# Mutating a minibinder against prophage pi2 protein 40

The target was prophage pi2 protein 40 from Bacillales.

Target sequence: MIKTITIDGKDVVFKSTAATPIRYKMQFGSEFFTDVLKLNKVITTISSVEDKNNLDLDVLTQIDFDMFYNIIWVFAKNADKSISDPITWLDSFDEFPIFDILNELMDLLLHTLGNSKKK

Starting minibinder sequence: MTMEEIREFMREGERAAERAGSMRELKRSAARIARRIRGTRDPYAEFVLALLNLRMLILYVEKISQ

Structure prediction before any mutation:
């Protein structure tokens, strides 16, 4: 499954393949599906803040955003093997709206799940 | 669950997030859908719930930020 998203005025191609969990583990040392499950902790932390104007800085510092960047990168690397390591690649963007990008990649996440269910 | 059933749960979550008037209402709607997903006893139910919760939160936050 392939999807193109415009990020920072650039068209970036993303792909889900059977290699997604293996590429993720080789690059980051952690298991892809386990890391996606950790999103529940981030969601719970954000959802516990009832006052939208008063997100506590201590609460925000407990959120591990690295995992979101890692998920996004693995799909980009699947589509274009010439992109650099995650940090160097992210440096090429001035604006990188993580949650908007993940929202657009929801179908690729579901496709990765579909591949695993067929095992 | 089939992938079509999973996509339907995701669409239900999207509609619920668009209608939600508060975080409390969003959580209540997510919990109702979660009971149905867990009721399938699918080994990937928690993965589907992680995606559902993420999608619903993103849509709700986008809505209230406009």
């Amino acid at each position: 499954m392939i999807k193109t998203i415009t990020i920072d005025g650039k068209d970036v191609v993303f792909k889900s393949t059977a290699a997604t969990p293996i590429r993720y583990k080789m690059q980051f040392g952690s298991e892809f599906f386990t890391d996606v499950l950790k999103l529940n902790k981030v969601i719970t932390t954000i959802s516990s803040v009832e006052d939208k104007n008063n997100l506590d800085l201590d609460v925000l510092t407990q959120i591990d955003f690295d995992m979101f960047y890692n998920i996004i990168w693995v799909f980009a690397k699947n589509a274009d093997k010439s992109i650099s390591d995650p940090i160097t690649w992210l440096d090429s963007f001035d604006e990188f709206p993580i949650f908007d990008i993940l929202n657009e990649l929801m179908d690729l996440l579901l496709h990765t799940l579909g591949n695993s269910k067929k095992k | 669950m089939t992938m079509e059933e999973i996509r339907e749960f995701m669409r239900e979550g999207e509609r619920a997030a668009e209608r939600a008037g508060s975080m409390r209402e969003l959580k209540r709607s997510a919990a109702r859908i979660a009971r149905r997903i867990r009721g399938t006893r699918d080994p990937y139910a928690e993965f589907v719930l992680a995606l559902l919760n993420l999608r619903m939160l993103i849509l709700y936050v986008e809505k209230i930020s406009q």

All structures and effects on binding described here were computed, not measured.

## M10F

The first variant, M10F, scored about level with the starting sequence, which remained the working design. On binder helix 1, phenylalanine lay against target M106 and L110 just as methionine had, suggesting that this hydrophobic patch accepted either side chain.

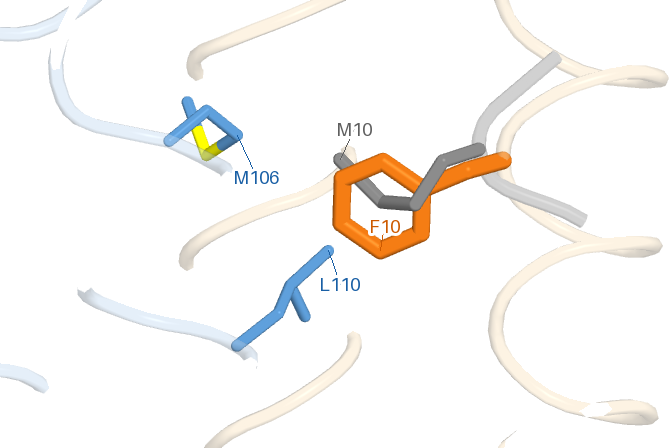
M10F beside target M106 and L110, with the old side chain gray, the new one orange and target residues blue. Each close-up shows one of several predicted models, with close polar atoms joined by dashes; the text counts only contacts that most of the models share.

## A50H

Predicted binding was much weaker with A50H. The alanine, on binder helix 3, had rested against target L37, whereas the histidine variant could not be placed reliably. A bulky, polar ring was probably too much for this close approach to the target helix.

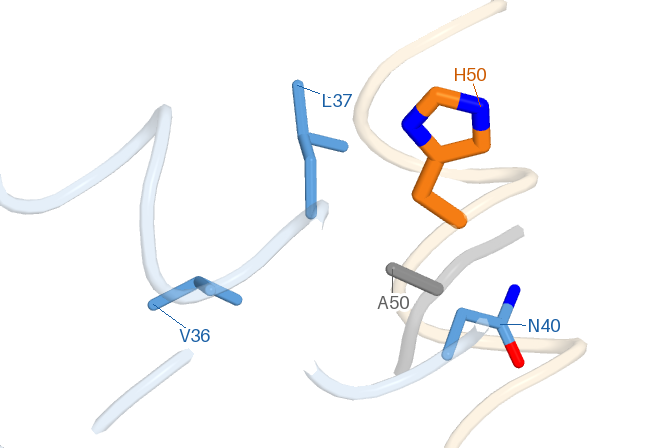
A50H with target V36, L37 and N40.

## M10F+Y44N+E62R

M10F+Y44N+E62R made little predicted difference and was not kept. Binder R62 replaced a like-charge approach to target D100 with a salt bridge. However, N44 in the binder loop retained target L113 while losing S116 and K117, and binder F10 reached only target L110. Gains and losses may have cancelled.

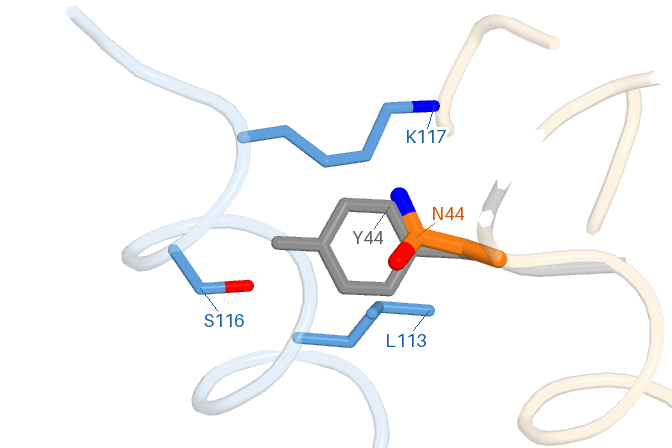
Y44N with target L113, S116 and K117.

## A50Y+L54Y+R55F

The calculation strongly disfavored A50Y+L54Y+R55F. The original helix 3 residues had covered target L37, I43, N103 and M106; with aromatic rings in their place, no dependable binding mode emerged. Crowding at binder position 50 would echo A50H, although the mutations were not separated.

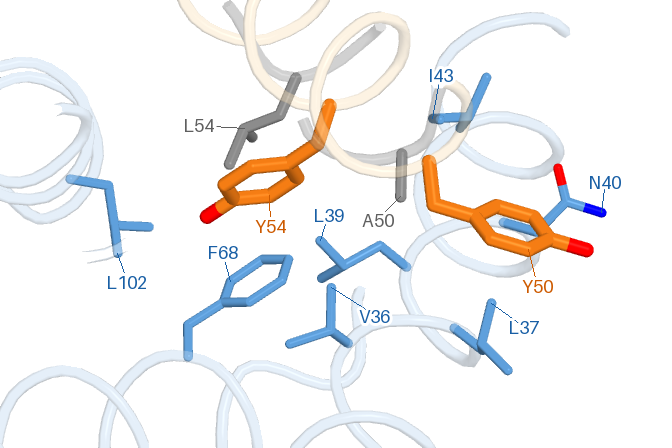
L54Y and A50Y among target V36, L37, L39, N40, I43, F68 and L102.

## A50S+R55A+L57F

The predicted effect of A50S+R55A+L57F was roughly neutral, and the working design stayed unchanged. Serine met target V36 and hydrogen-bonded to the L37 backbone, while phenylalanine kept leucine's contacts with target I43 and I46. Trimming binder R55 removed its hydrogen bond to target N103, so this too may have been an even trade.

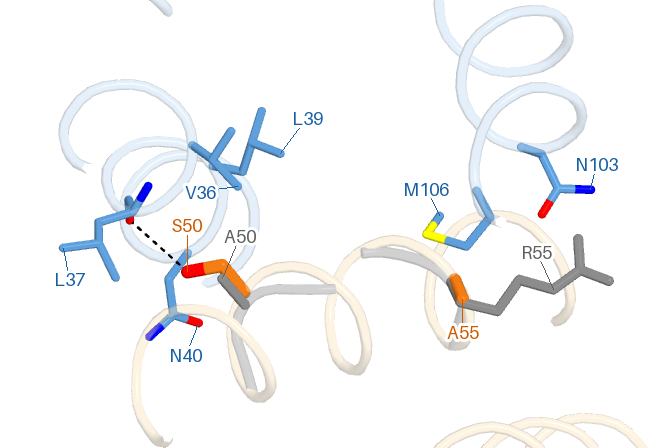
A50S and R55A with target V36, L37, L39, N40, N103 and M106.

## I6Q

I6Q scored below the working design. Isoleucine on binder helix 1 had leaned against target K117, and the glutamine variant had no well-defined placement. The position may need a hydrophobic side chain, but there were no new contacts to interpret.

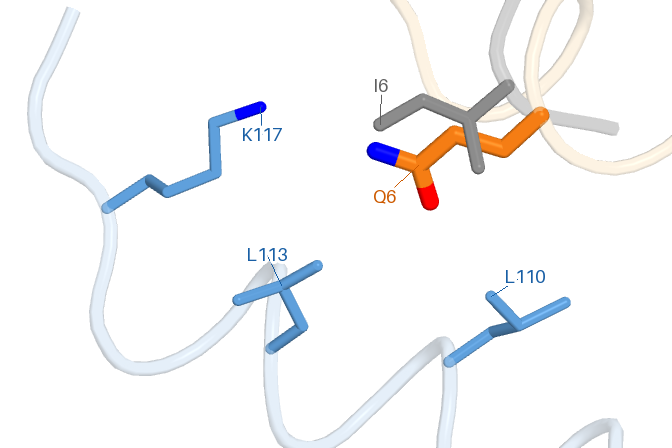
I6Q near target L110, L113 and K117.

## A50V

A50V strengthened predicted binding and became the working design. Where alanine had reached only target L37, valine also met V36 and N40, although binder N53 lost its hydrogen bond to target N40. A small, branched hydrophobe apparently filled space that alanine left empty, without the bulk of a ring.

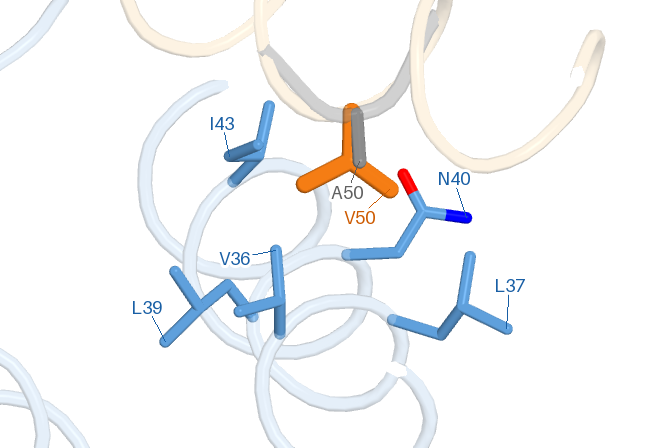
A50V among target V36, L37, L39, N40 and I43.

## M1Q+K27L+R55N

Added to the A50V design, M1Q+K27L+R55N had a negative predicted effect. Binder position 1 lost its backbone hydrogen bond to target K117, and position 55 lost its hydrogen bond to target N103. Closer contact between binder L27 and target S47 perhaps failed to compensate, though no single mutation could be blamed.

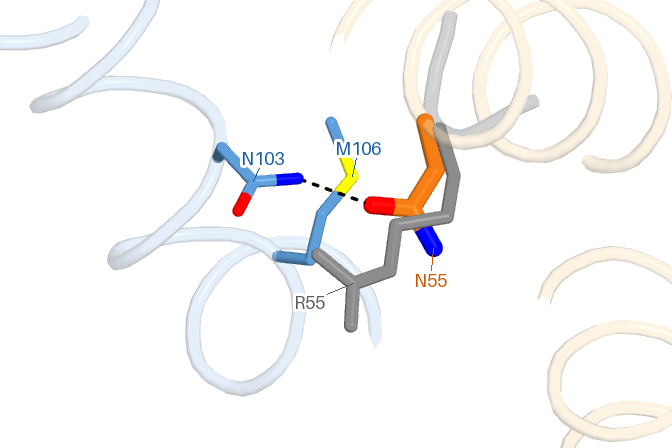
R55N beside target N103 and M106.

## L54K

L54K scored far below the working design. Leucine had sat against target I43 and M106, and with lysine the model found no convincing complex. The likely cost was burying a charge against a hydrophobic surface.

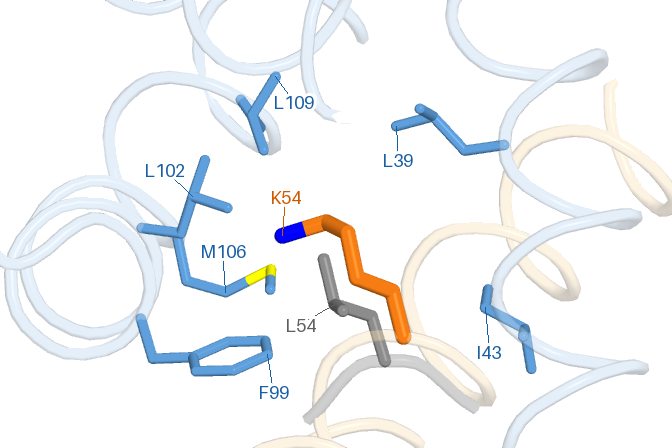
L54K with target L39, I43, F99, L102, M106 and L109.

## I6M

The calculation disfavored I6M. Methionine kept the contact with target K117 and added L113, so the contacts did not explain the result. Together with I6Q, it hinted that isoleucine's branched shape mattered beyond simple hydrophobicity.

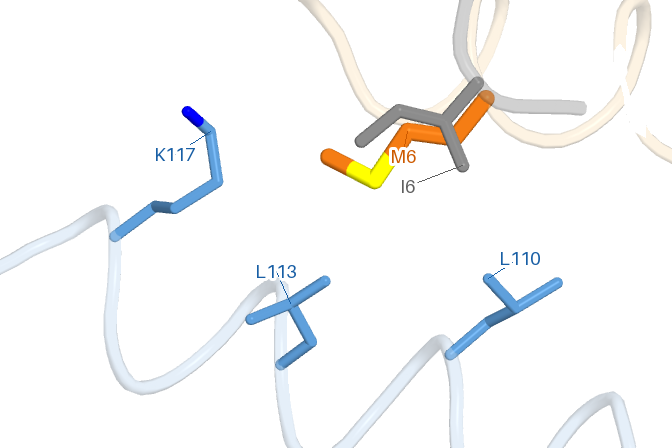
I6M near target L110, L113 and K117.

## K27L+F47Y+L51W

Predicted binding weakened with K27L+F47Y+L51W. Tryptophan hydrogen-bonded to target N103 but gave up L109, tyrosine exchanged target L113 for L37, and the new leucine met target S47 and S48. The whole binder moved, and helix 1 lost contacts with target M106, G114 and K117. The added bulk may have forced this repositioning.

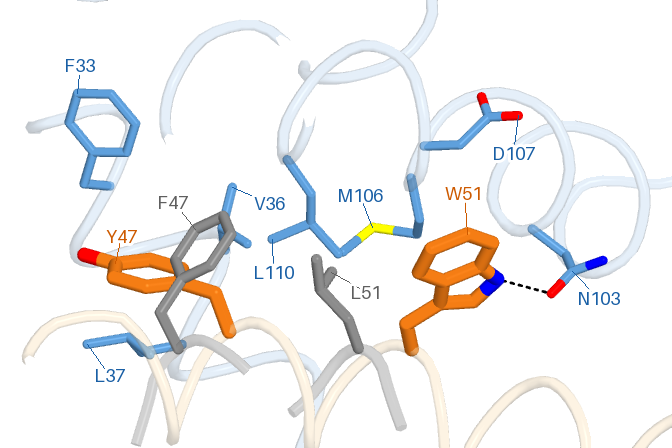
F47Y and L51W with target F33, V36, L37, N103, M106, D107 and L110.

## R55F+L57Y

R55F+L57Y scored below the working design. Phenylalanine could not reproduce arginine's hydrogen bond to target N103, and tyrosine kept target I46 but lost I43. Binder L51 and L54 also parted from target L110 and M106, respectively, suggesting that the pair loosened the neighboring hydrophobic packing.

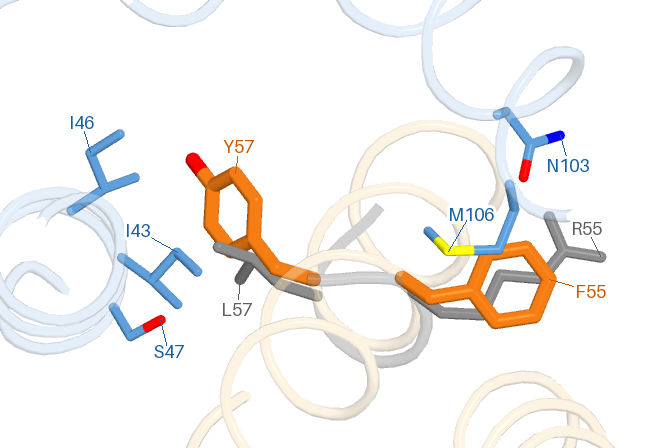
R55F and L57Y with target I43, I46, S47, N103 and M106.

## M3R+I64V

For M3R+I64V, the predicted effect was strongly negative, and the binder's placement became uncertain. Binder M3 had nestled against target L110 and G114, whereas I64 only grazed target K52. A charge at the nonpolar helix 1 contact was the more plausible cause, but it was not tested alone.

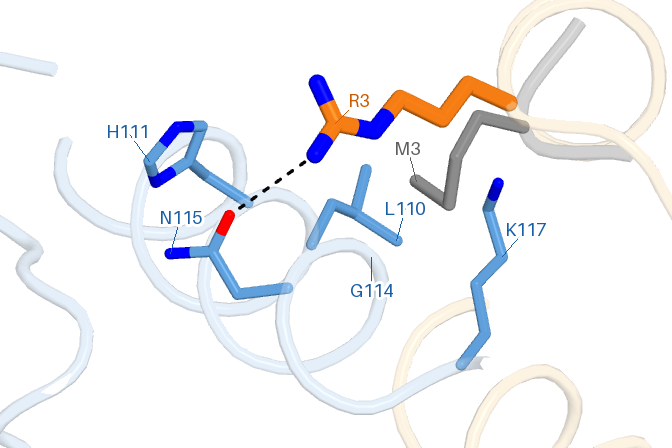
M3R near target L110, H111, G114, N115 and K117.

## M10F+L54F

M10F+L54F scored above the working design, and both mutations were carried forward. Binder F54 kept target I43, gave up M106 and gained L39, F99, L102 and N103, bridging two target helices. Binder F10 retained methionine's partners. Since M10F alone had been neutral in the starting design, the gain probably came from F54 filling this largely hydrophobic pocket.

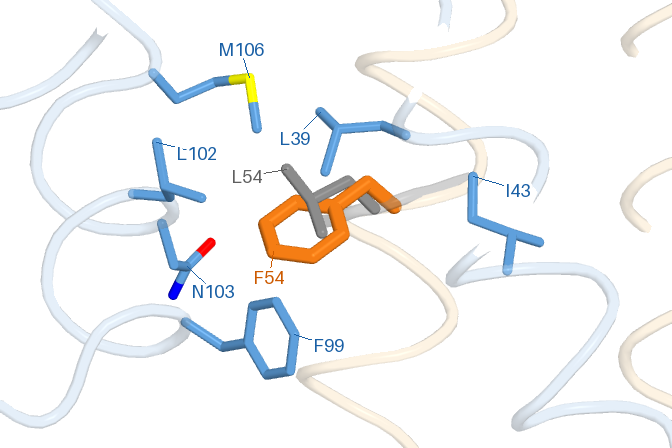
L54F among target L39, I43, F99, L102, N103 and M106.

## Y44M

With Y44M, predicted binding was weaker. Tyrosine had touched target L113 and K117, but methionine reached only L113. A ring may support the long lysine side chain better. Y44N had lost that contact without a net penalty, though its accompanying mutations could have masked one.

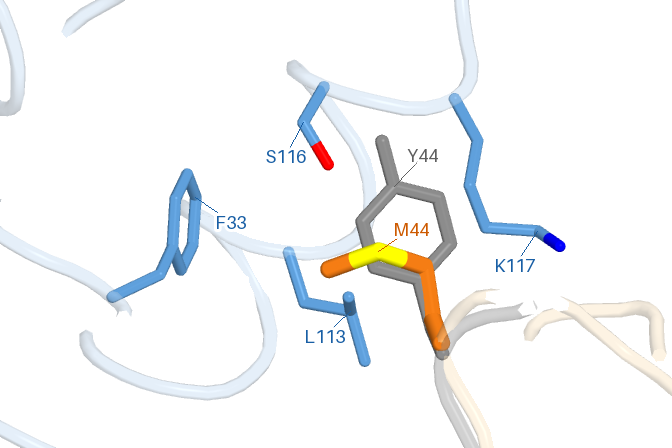
Y44M with target F33, L113, S116 and K117.

## F47Y

On its own, F47Y was favored by the calculation and joined the working design. The ring kept target F33, V36 and L113 and added L109, with a hydrogen bond to that residue's backbone. The new hydroxyl thus seemed to find a polar partner at no cost to packing. That bond had been absent in the repositioned K27L+F47Y+L51W variant.

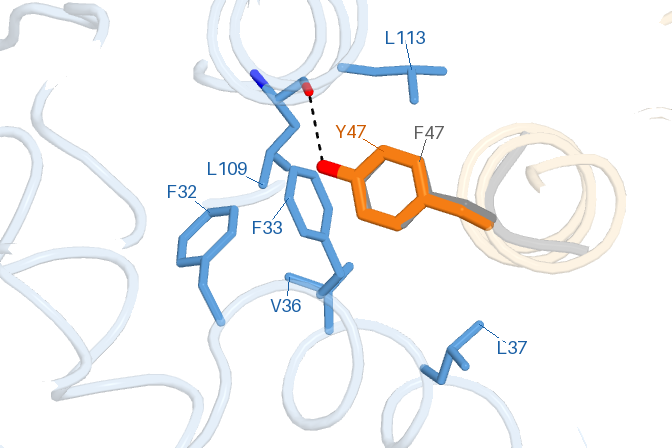
F47Y among target F32, F33, V36, L37, L109 and L113.

## N53I+I64D+S65D

N53I+I64D+S65D greatly weakened predicted binding. Isoleucine met target I43 as asparagine had, and the aspartates made little or no target contact. Yet the binder shifted, with M3, V50 and F54 losing target G114, V36 and N103, respectively. Acidic residues at the C-terminal end of helix 3 might have destabilized it; the local contacts offered no explanation.

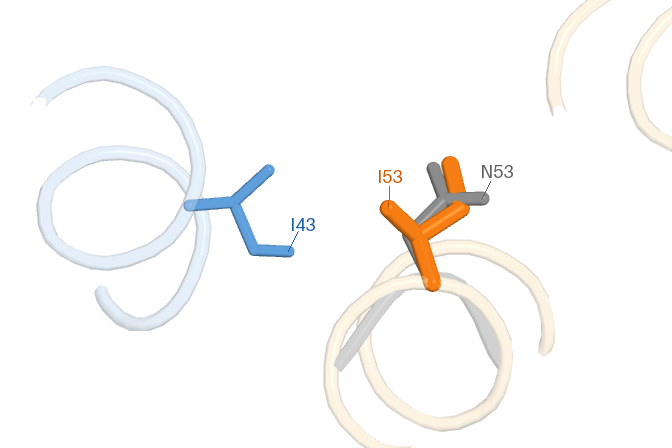
N53I beside target I43.

## M3V+F10I+D42W

M3V+F10I+D42W scored far below the working design and yielded no trustworthy complex. The helix 1 mutations shortened side chains that had covered target M106, L110 and G114, while D42W removed the charge that paired with target K117. Either kind of loss could have contributed.

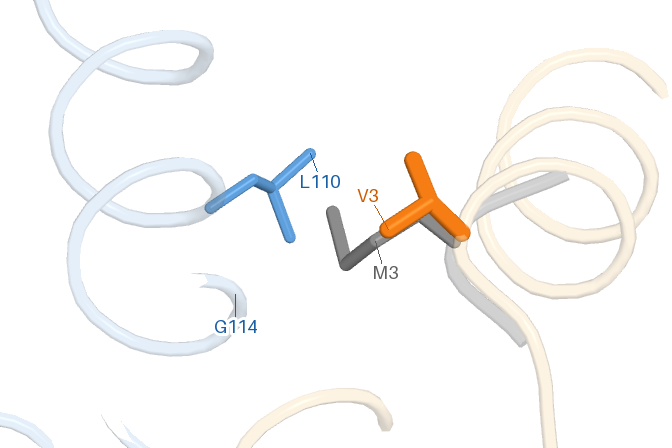
M3V, superimposed on the earlier design's pose, with target L110 and G114.

## Y44H+N53K+V61L

The predicted effect of Y44H+N53K+V61L was positive, and all three were kept. Histidine preserved the ring contacts with target L113 and K117. Lysine traded contact with target I43 for a hydrogen bond to N40, and leucine just brushed target I46. The new hydrogen bond may have helped, but no variant isolated it.

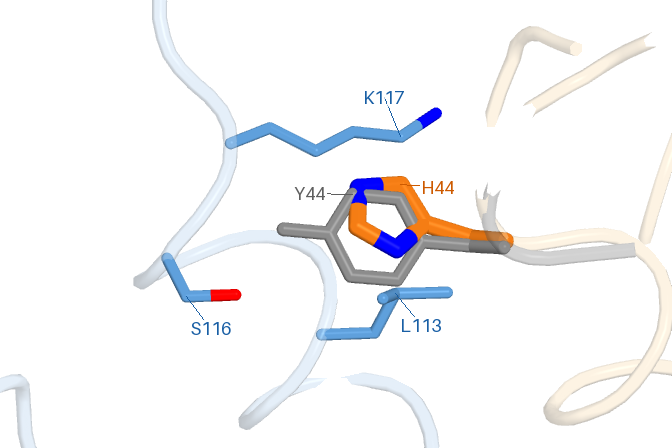
Y44H with target L113, S116 and K117.

## The final design

The best design carried M10F+Y44H+F47Y+A50V+N53K+L54F+V61L. It scored far above the starting design, and its interface was predicted with confidence.

Final sequence: MTMEEIREFFREGERAAERAGSMRELKRSAARIARRIRGTRDPHAEYVLVLLKFRMLILYLEKISQ

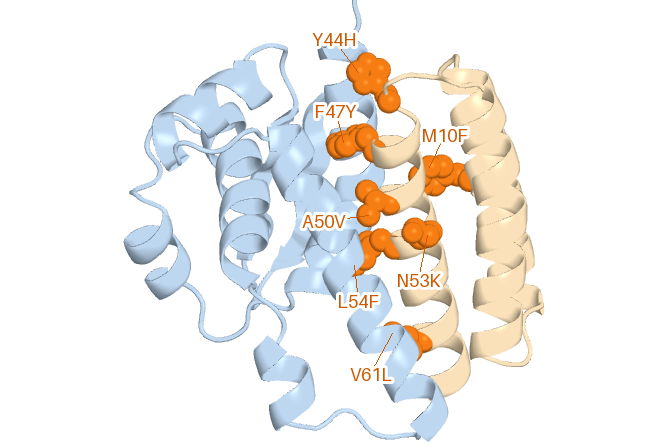
The final complex, with the target pale blue, the binder pale orange and side chains that differ from the start as orange spheres.

## What this target wants from a binder

The predictions favored a mostly hydrophobic face on binder helix 3, with side chains sized to their sites. Position 50 suited a small, branched valine against target L37, L39 and N40. Position 54 accommodated phenylalanine between target I43 and F99, and position 47 favored tyrosine, which combined aromatic packing with a hydrogen bond to the target L109 backbone. Binder L51, L57 and I58 completed this face, while hydrophobic M3, I6 and F10 on helix 1 gathered around target L110.

Around that core, the best design paired binder D42 with target K117 and binder K27 with target D51 in salt bridges. Binder K53 and R55 hydrogen-bonded to target N40 and N103, respectively, and a ring at binder position 44 covered target L113 and K117.

The calculation disfavored histidine at binder position 50, lysine at 54, methionine at 44 and both replacements of I6. Combinations that added bulky aromatics along helix 3, replaced M3 or acidified the binder's C-terminus often fared poorly too, although those warnings apply to groups of mutations and not to any one alone.